Scientist: How does a small protein grip a site made of strands and loops, where backbone groups and greasy side chains lie among charged ones? The target is a SnoaL-like protein from Actinomycetes, and the binder is a 69-residue minibinder.

Target: MDAQRAAADVGLDGRVFVGVSNSADGDVGGETRFAYHQDGAVVWAEYAGGAVARGYLVGTRSGAELTFRYVHLDRDGATASGRCTSRVVVLPDGRLELHEEWAWESRPGAGRSVVAETRDAPPPRSAPNPL

Starting binder: SLEDLFWDLIDAVSIEDQEKARELIKEIMKEDPSILSAEDFIEGFEKNGVVLNPIGEERVAEAFEEVQQ

Predicted starting complex, target first:
């Protein structure tokens, strides 16, 4: 199977990701975990860890590309929000990565990040997805 | 830019493109001759606005060491 076609077809539901790299202005680090969900073209996730006390994202998927907005509360009690486009990448071992370009909406700044699928850590403690 | 090269390297090591990773590491060291060791290389990411987490650091350090052999 072509890796590009695999990336377009693979579902995100139930997958957990951790931070690999980020631009210096970003809040996501190696302790930040993302629990992804997907229903058709709708994607959402809860995330927490490191500088992020609680975060949520919601958006849409088209092929291998995600477009979403996110909001999180940092450990100092401040909120931050932004937008992101993310590209699904299938690794040689079958795990996924999300290669992302993000921009803050709550403040100036933009950057890139990579998060990688993990099976070794429990999902982040978060509120149930309410809606 | 040097930041762009570091991001290209992150992408290449992620998909295990060893030939591209080697090419990029050599180009990075050419662009910044102060990079002489693995420690210098890792510090180069932060100096150029790229934060590596432990997984990312392990990947790029391994690739760097392979070029040195």
């Amino acid at each position: 199977m072509d890796a590009q076609r695999a990336a377009a077809d693979v579902g995100l539901d139930g997958r957990v990701f951790v931070g690999v790299s980020n631009s210096a202005d970003g809040d996501v680090g190696g302790e930040t975990r993302f629990a992804y969900h997907q229903d058709g073209a709708v994607v959402w996730a809860e995330y927490a860890g490191g500088a992020v006390a609680r975060g949520y994202l919601v958006g849409t998927r088209s092929g291998a590309e995600l477009t979403f907005r996110y909001v999180h509360l940092d450990r100092d009690g401040a909120t931050a929000s932004g937008r992101c486009t993310s590209r699904v990448v299938v690794l040689p071992d079958g795990r996924l990565e999300l290669h992302e370009e993000w921009a803050w909406e709550s403040r100036p700044g933009a950057g890139r990040s990579v998060v990688a699928e993990t099976r070794d850590a429990p999902p982040p403690r978060s509120a149930p997805n309410p809606l | 830019s040097l930041e762009d090269l570091f991001w290209d390297l992150i992408d290449a090591v992620s998909i295990e493109d060893q030939e591209k990773a080697r090419e990029l590491i050599k180009e990075i060291m050419k662009e910044d001759p102060s990079i002489l060791s693995a420690e210098d290389f890792i510090e180069g990411f932060e100096k150029n606005g790229v934060v590596l987490n432990p997984i990312g650091e392990e990947r790029v350090a391994e690739a760097f060491e392979e070029v040195q052999q």

Colleague: It has to cover nonpolar surface while satisfying the polar groups it buries. All structures and binding effects here are computed, not measured. Each step modifies the baseline, the best design so far, and only an improvement replaces it.

Scientist: Does Trp7Leu/Val50Thr/Gly56Lys/Arg59Lys enhance binding?

Colleague: No, predicted binding falls sharply. Originally, the binder's Trp7 lies against the target's Ser21, Asn22, Arg112 and Ser113, and its Arg59 pairs with the target's Glu97. The variant cannot be placed reliably, so no single mutation can be blamed.

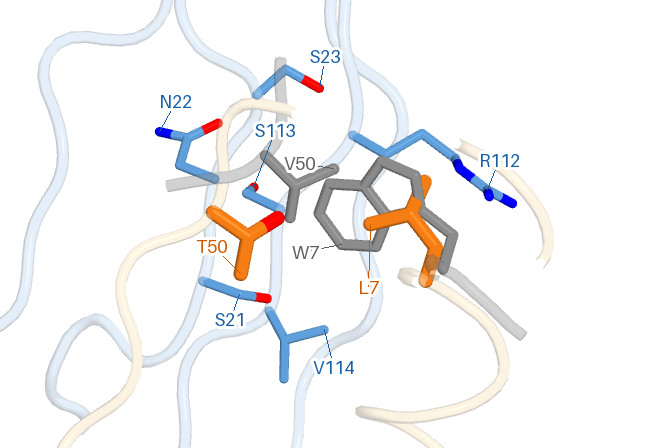
Trp7Leu and Val50Thr near target Ser21, Asn22 and Arg112, with old side chains gray, new ones orange and target residues blue. Here and below, any dashes link polar atoms that lie close in one sampled model; the text follows the consensus of the predictions, so the two can differ.

Scientist: How would you classify the effect of Asn53Phe, in a binder loop?

Colleague: A large predicted increase, making it the baseline. Asn53 hydrogen-bonds to the target backbone at Gly19, Val20 and Gly30. Phenylalanine gives up those side-chain bonds but keeps the backbone pairing with Val20, still covers Gly19, Gly29 and Gly30, and also reaches Ser21, Asn22 and Val28. Glycines leave backbone exposed, which probably suits a flat ring.

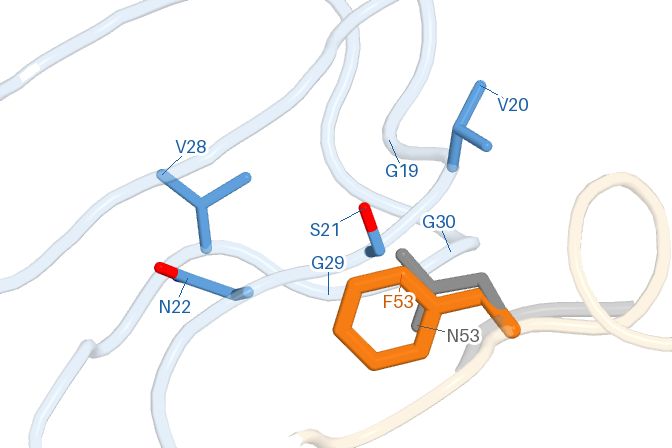
Asn53Phe with target Gly19 to Asn22 and Val28 to Gly30.

Scientist: Would Trp7Tyr/Asp11Pro/Ser14Asp/Glu16Phe beat the baseline?

Colleague: Probably not; it is predicted to fall far short. In the binder's first helix, Tyr7 loses target Ser21 and Asn22, while Pro11 loses aspartate's hydrogen bond to His99 and salt bridge to Arg112. Asp14 puts a negative charge beside target Glu97, and Phe16 touches Pro92 as glutamate did. Charge repulsion and a proline-distorted helix are plausible causes, but neither is isolated.

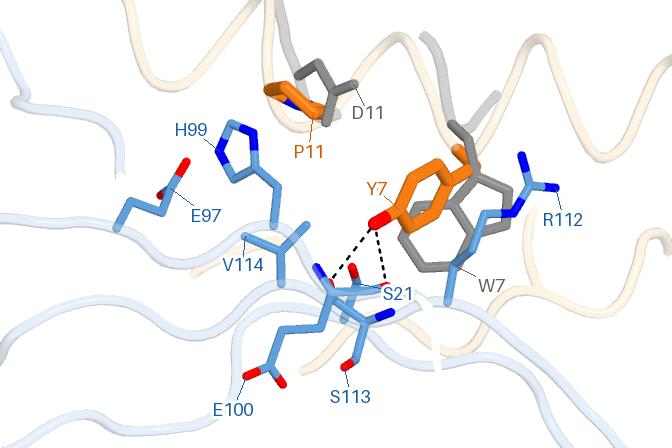
Trp7Tyr and Asp11Pro near target His99, Arg112 and Ser113.

Scientist: Is it true that Arg59Ser, in the fourth helix, leaves binding unaffected?

Colleague: No, predicted binding drops. Serine cannot replace the salt bridge to target Glu97, and the binder's Ile55 also leaves target Val20. Arginine seems worth having despite the target's positive Arg95 nearby.

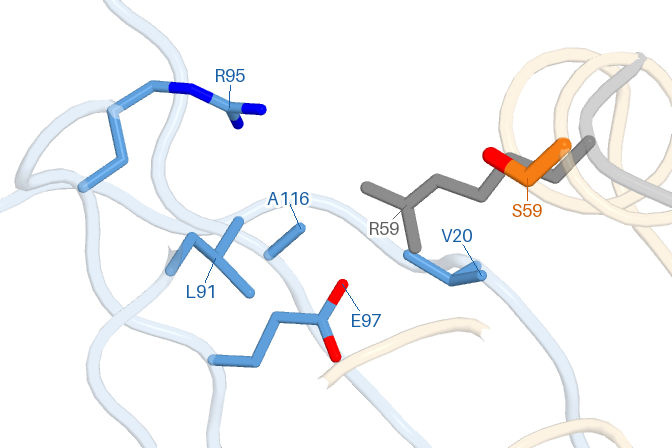
Arg59Ser with target Arg95 and Glu97.

Scientist: Does Glu3Arg/Ile15Val/Gly49Leu/Phe53Tyr improve binding?

Colleague: No, it lowers predicted binding. Tyr53 keeps the ring's contacts and adds a hydrogen bond to the target's Val28 backbone, and Leu49 rests against Ala24. Arg3 and Val15 give up only faint contacts, with Ser23 and Pro92 respectively. These changes don't explain the decline.

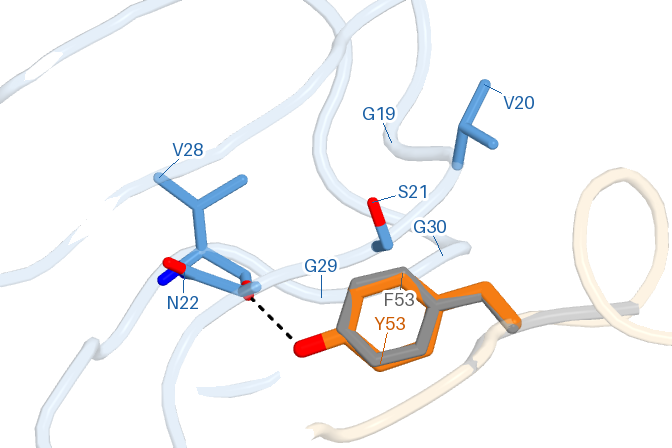
Phe53Tyr with target Val20, Val28 and Gly30.

Scientist: Is binding increased, decreased or unchanged by Trp7Gln?

Colleague: Decreased, in the prediction. Glutamine hydrogen-bonds to target Ser23 and still touches Arg112, but leaves Ser21, Asn22 and Ser113. Elsewhere, binder Asp8 gains a salt bridge to Arg112, while Asp11 loses its bond to His99. The new polar links apparently cannot replace tryptophan's broad face.

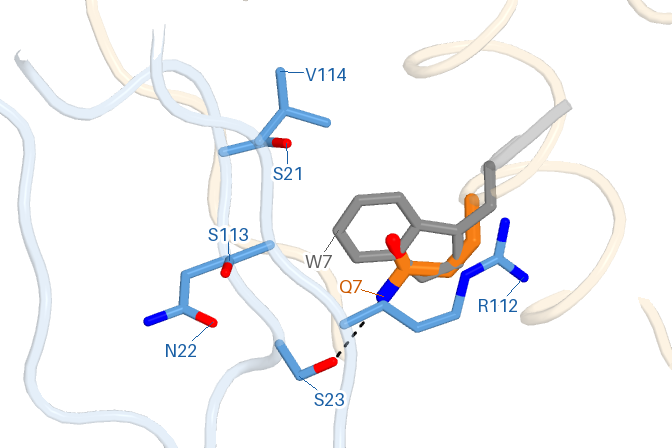
Trp7Gln with target Ser21, Ser23 and Arg112.

Scientist: If Gly56Glu were built, would it outdo the baseline?

Colleague: Probably not; modelled binding is much weaker. Gly56, in the fourth helix, just grazes target Val20. Glutamate presses against it and approaches the like-charged Glu97, while binder Ile55 loses Val20. Crowding and repulsion probably outweigh a new salt bridge between binder Asp11 and target Arg87.

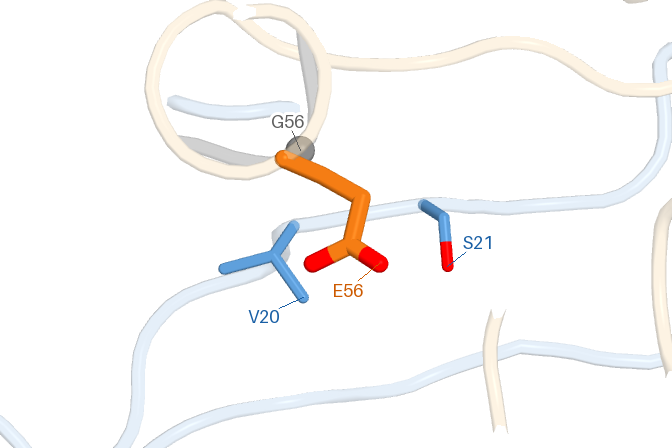
Gly56Glu with target Val20 and Ser21.

Scientist: Would Phe6Met, in the first helix, leave binding as it is?

Colleague: No, predicted binding rises, and this becomes the baseline. Neither side chain makes lasting contact with the target, so the contacts offer no explanation.

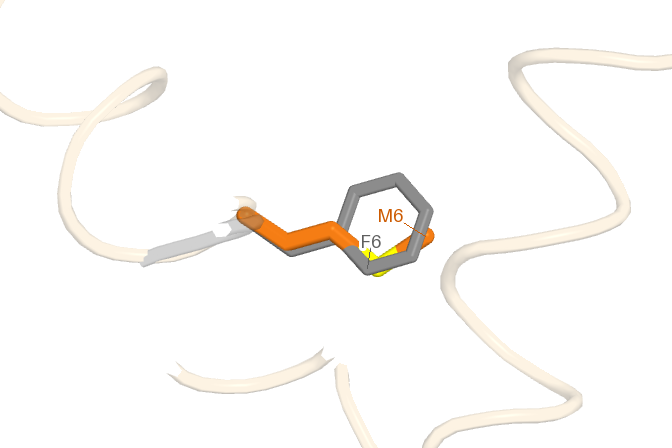
Phe6Met, with no target residue near enough to be drawn.

Scientist: Does Ser14His strengthen binding?

Colleague: No, it greatly weakens predicted binding. Histidine keeps serine's hydrogen bond to target Glu97 and adds contact with His99 and Val114. The extra bulk may be more than this spot accommodates.

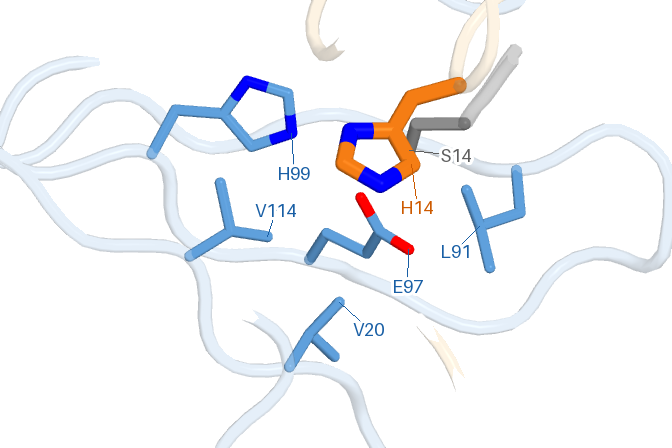
Ser14His with target Glu97, His99 and Val114.

Scientist: How would you class Ser14Asn?

Colleague: As a large predicted decrease. Asparagine also bonds to target Glu97, but lies against it too, and binder Ile55 loses Val20. Even modest added bulk may shift the binder.

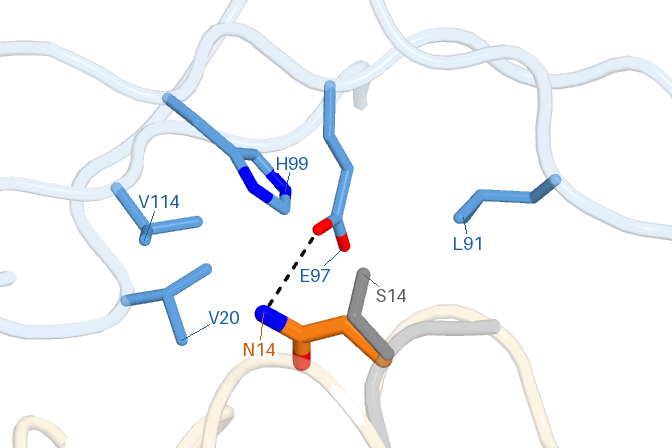
Ser14Asn with target Val20 and Glu97.

Scientist: Would Ser14Met beat the baseline?

Colleague: Probably not; the prediction falls short, though by less than for histidine or asparagine. Methionine touches target Val20 and Glu97 without the hydrogen bond. The binder's Asp11 and Arg59 salt bridges disappear, as does Ile55's contact with Val20. Its flexibility may soften the penalty, but serine appears to fit best.

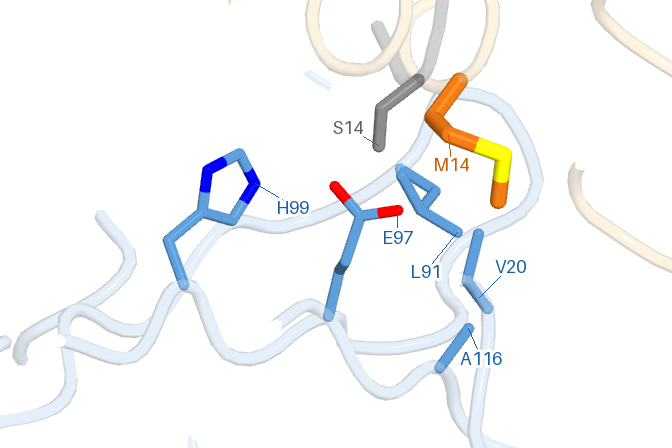
Ser14Met with target Val20, Leu91 and Glu97.

Scientist: Is binding indifferent to Phe53Ser?

Colleague: No, it is expected to drop. Serine hydrogen-bonds to the target backbone at Gly19 and Val20, but uncovers Ser21, Asn22 and the Val28 to Gly30 loop. That coverage seems to matter more.

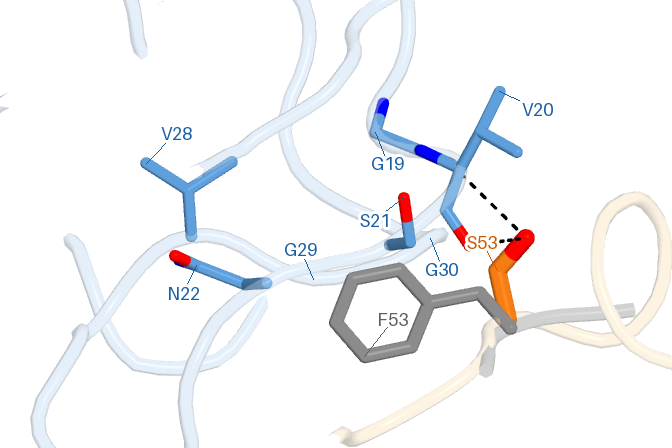
Phe53Ser with target Gly19, Val20 and Val28 to Gly30.

Scientist: Does Asp11Tyr/Ile15Val/Ala38Pro/Phe64Tyr enhance binding?

Colleague: Yes, predicted binding improves, and all four mutations enter the baseline. Tyr11 trades aspartate's polar links for a ring against target Val89 and His99, while binder Asp4 takes over the salt bridge to Arg112. Val15 remains peripheral, and positions 38 and 64 stay off the interface. The nonpolar contact may help, but no mutation can be credited alone.

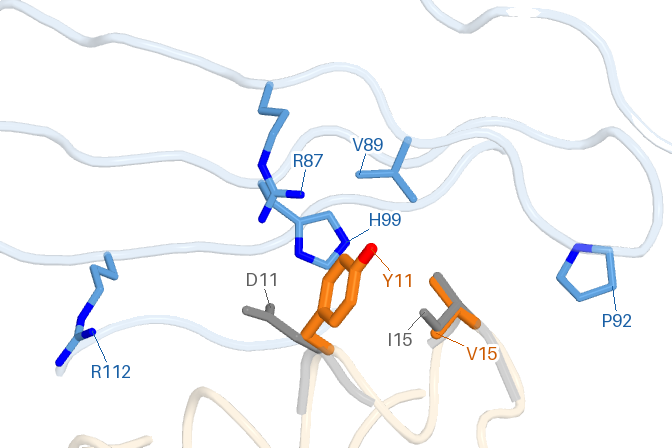
Asp11Tyr and Ile15Val with target Val89, Pro92, His99 and Arg112.

Scientist: Which way does Phe53Val move binding?

Colleague: Sharply down, by prediction. Of the ring's target contacts, valine keeps only Val20, which binder Ile55 now loses. Being greasy is apparently not enough: valine has neither the ring's reach nor serine's side-chain hydrogen bonds.

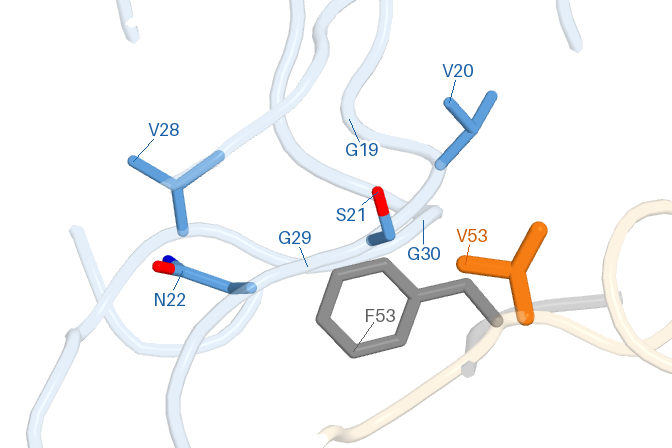
Phe53Val with target Val20 and Val28 to Gly30.

Scientist: Would Tyr11Asp/Phe53Glu/Ile55Leu/Glu57Lys surpass the baseline?

Colleague: Probably not; its computed binding is far weaker. Asp11 regains its polar links to target His99 and Arg112 but gives up Val89, and binder Asp4 loses its salt bridge. Glu53 bonds to the target's Gly30 backbone but leaves Ser21, Asn22 and Val28. Leu55 only brushes Val20 and Ala116, and Lys57 stays clear. Partly burying a charge at 53 could be costly, though the effects can't be separated.

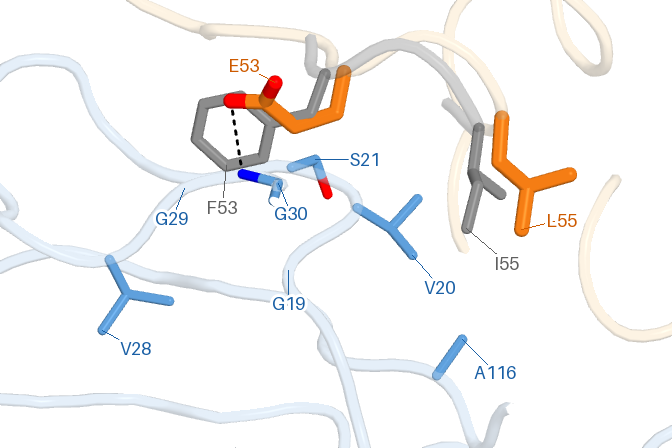
Phe53Glu and Ile55Leu with target Val20, Gly30 and Ala116.

Scientist: Is it true that Ile55Val leaves binding unaffected?

Colleague: No, predicted binding drops. Both side chains touch target Val20, so the contacts don't explain it, though the shorter one may fit less snugly.

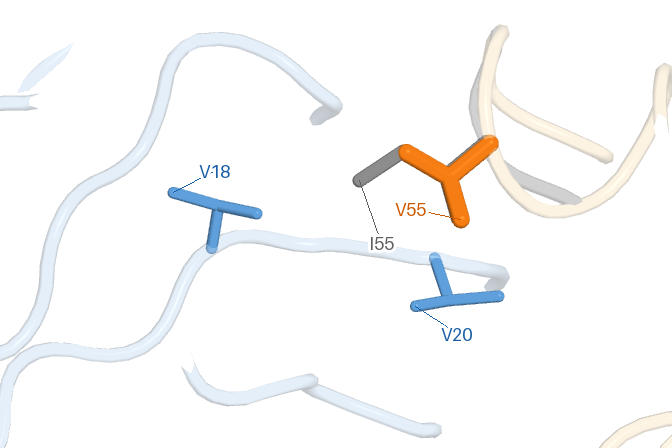
Ile55Val with target Val18 and Val20.

Scientist: Which design is best overall?

Colleague: The one carrying Phe6Met/Asp11Tyr/Ile15Val/Ala38Pro/Asn53Phe/Phe64Tyr. It has a confidently modelled interface and far better predicted binding than the start.

Final binder: SLEDLMWDLIYAVSVEDQEKARELIKEIMKEDPSILSPEDFIEGFEKNGVVLFPIGEERVAEAYEEVQQ

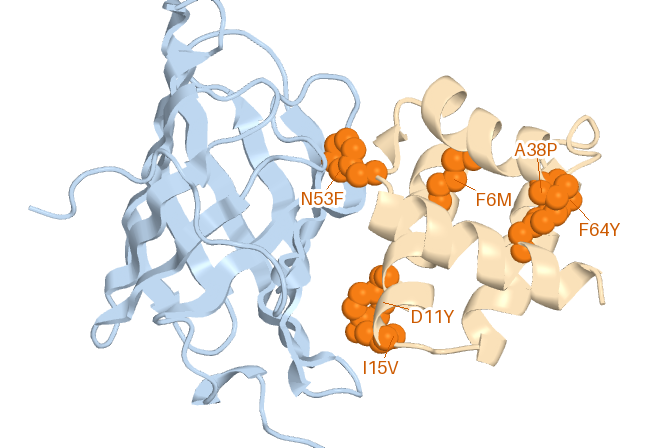
The final complex, with the target pale blue, the binder pale orange and side chains that differ from the start as orange spheres.

Scientist: So what does this target want from a binder?

Colleague: The predictions favor broad rings anchored by backbone pairing. Binder positions 49, 51 and 53 hydrogen-bond through their backbone to target Ala24, Asn22 and Val20. Phe53 covers the glycine-rich patch, Trp7 spans Ser21, Asn22, Arg112 and Ser113, and Ile55 rests against Val20. Target Glu97 is best met by a small serine at binder position 14 and a long, positive arginine at 59. Tyr11 against Val89 and His99, with Asp4 pairing with Arg112, has support only as part of a combined change.

The predictions argue against enlarging Ser14, replacing Gly56 with a long charged side chain, shortening Ile55, or bringing acids near the target's Glu97. They also disfavor trading the rings at 7 and 53 for smaller side chains, even ones that add hydrogen bonds.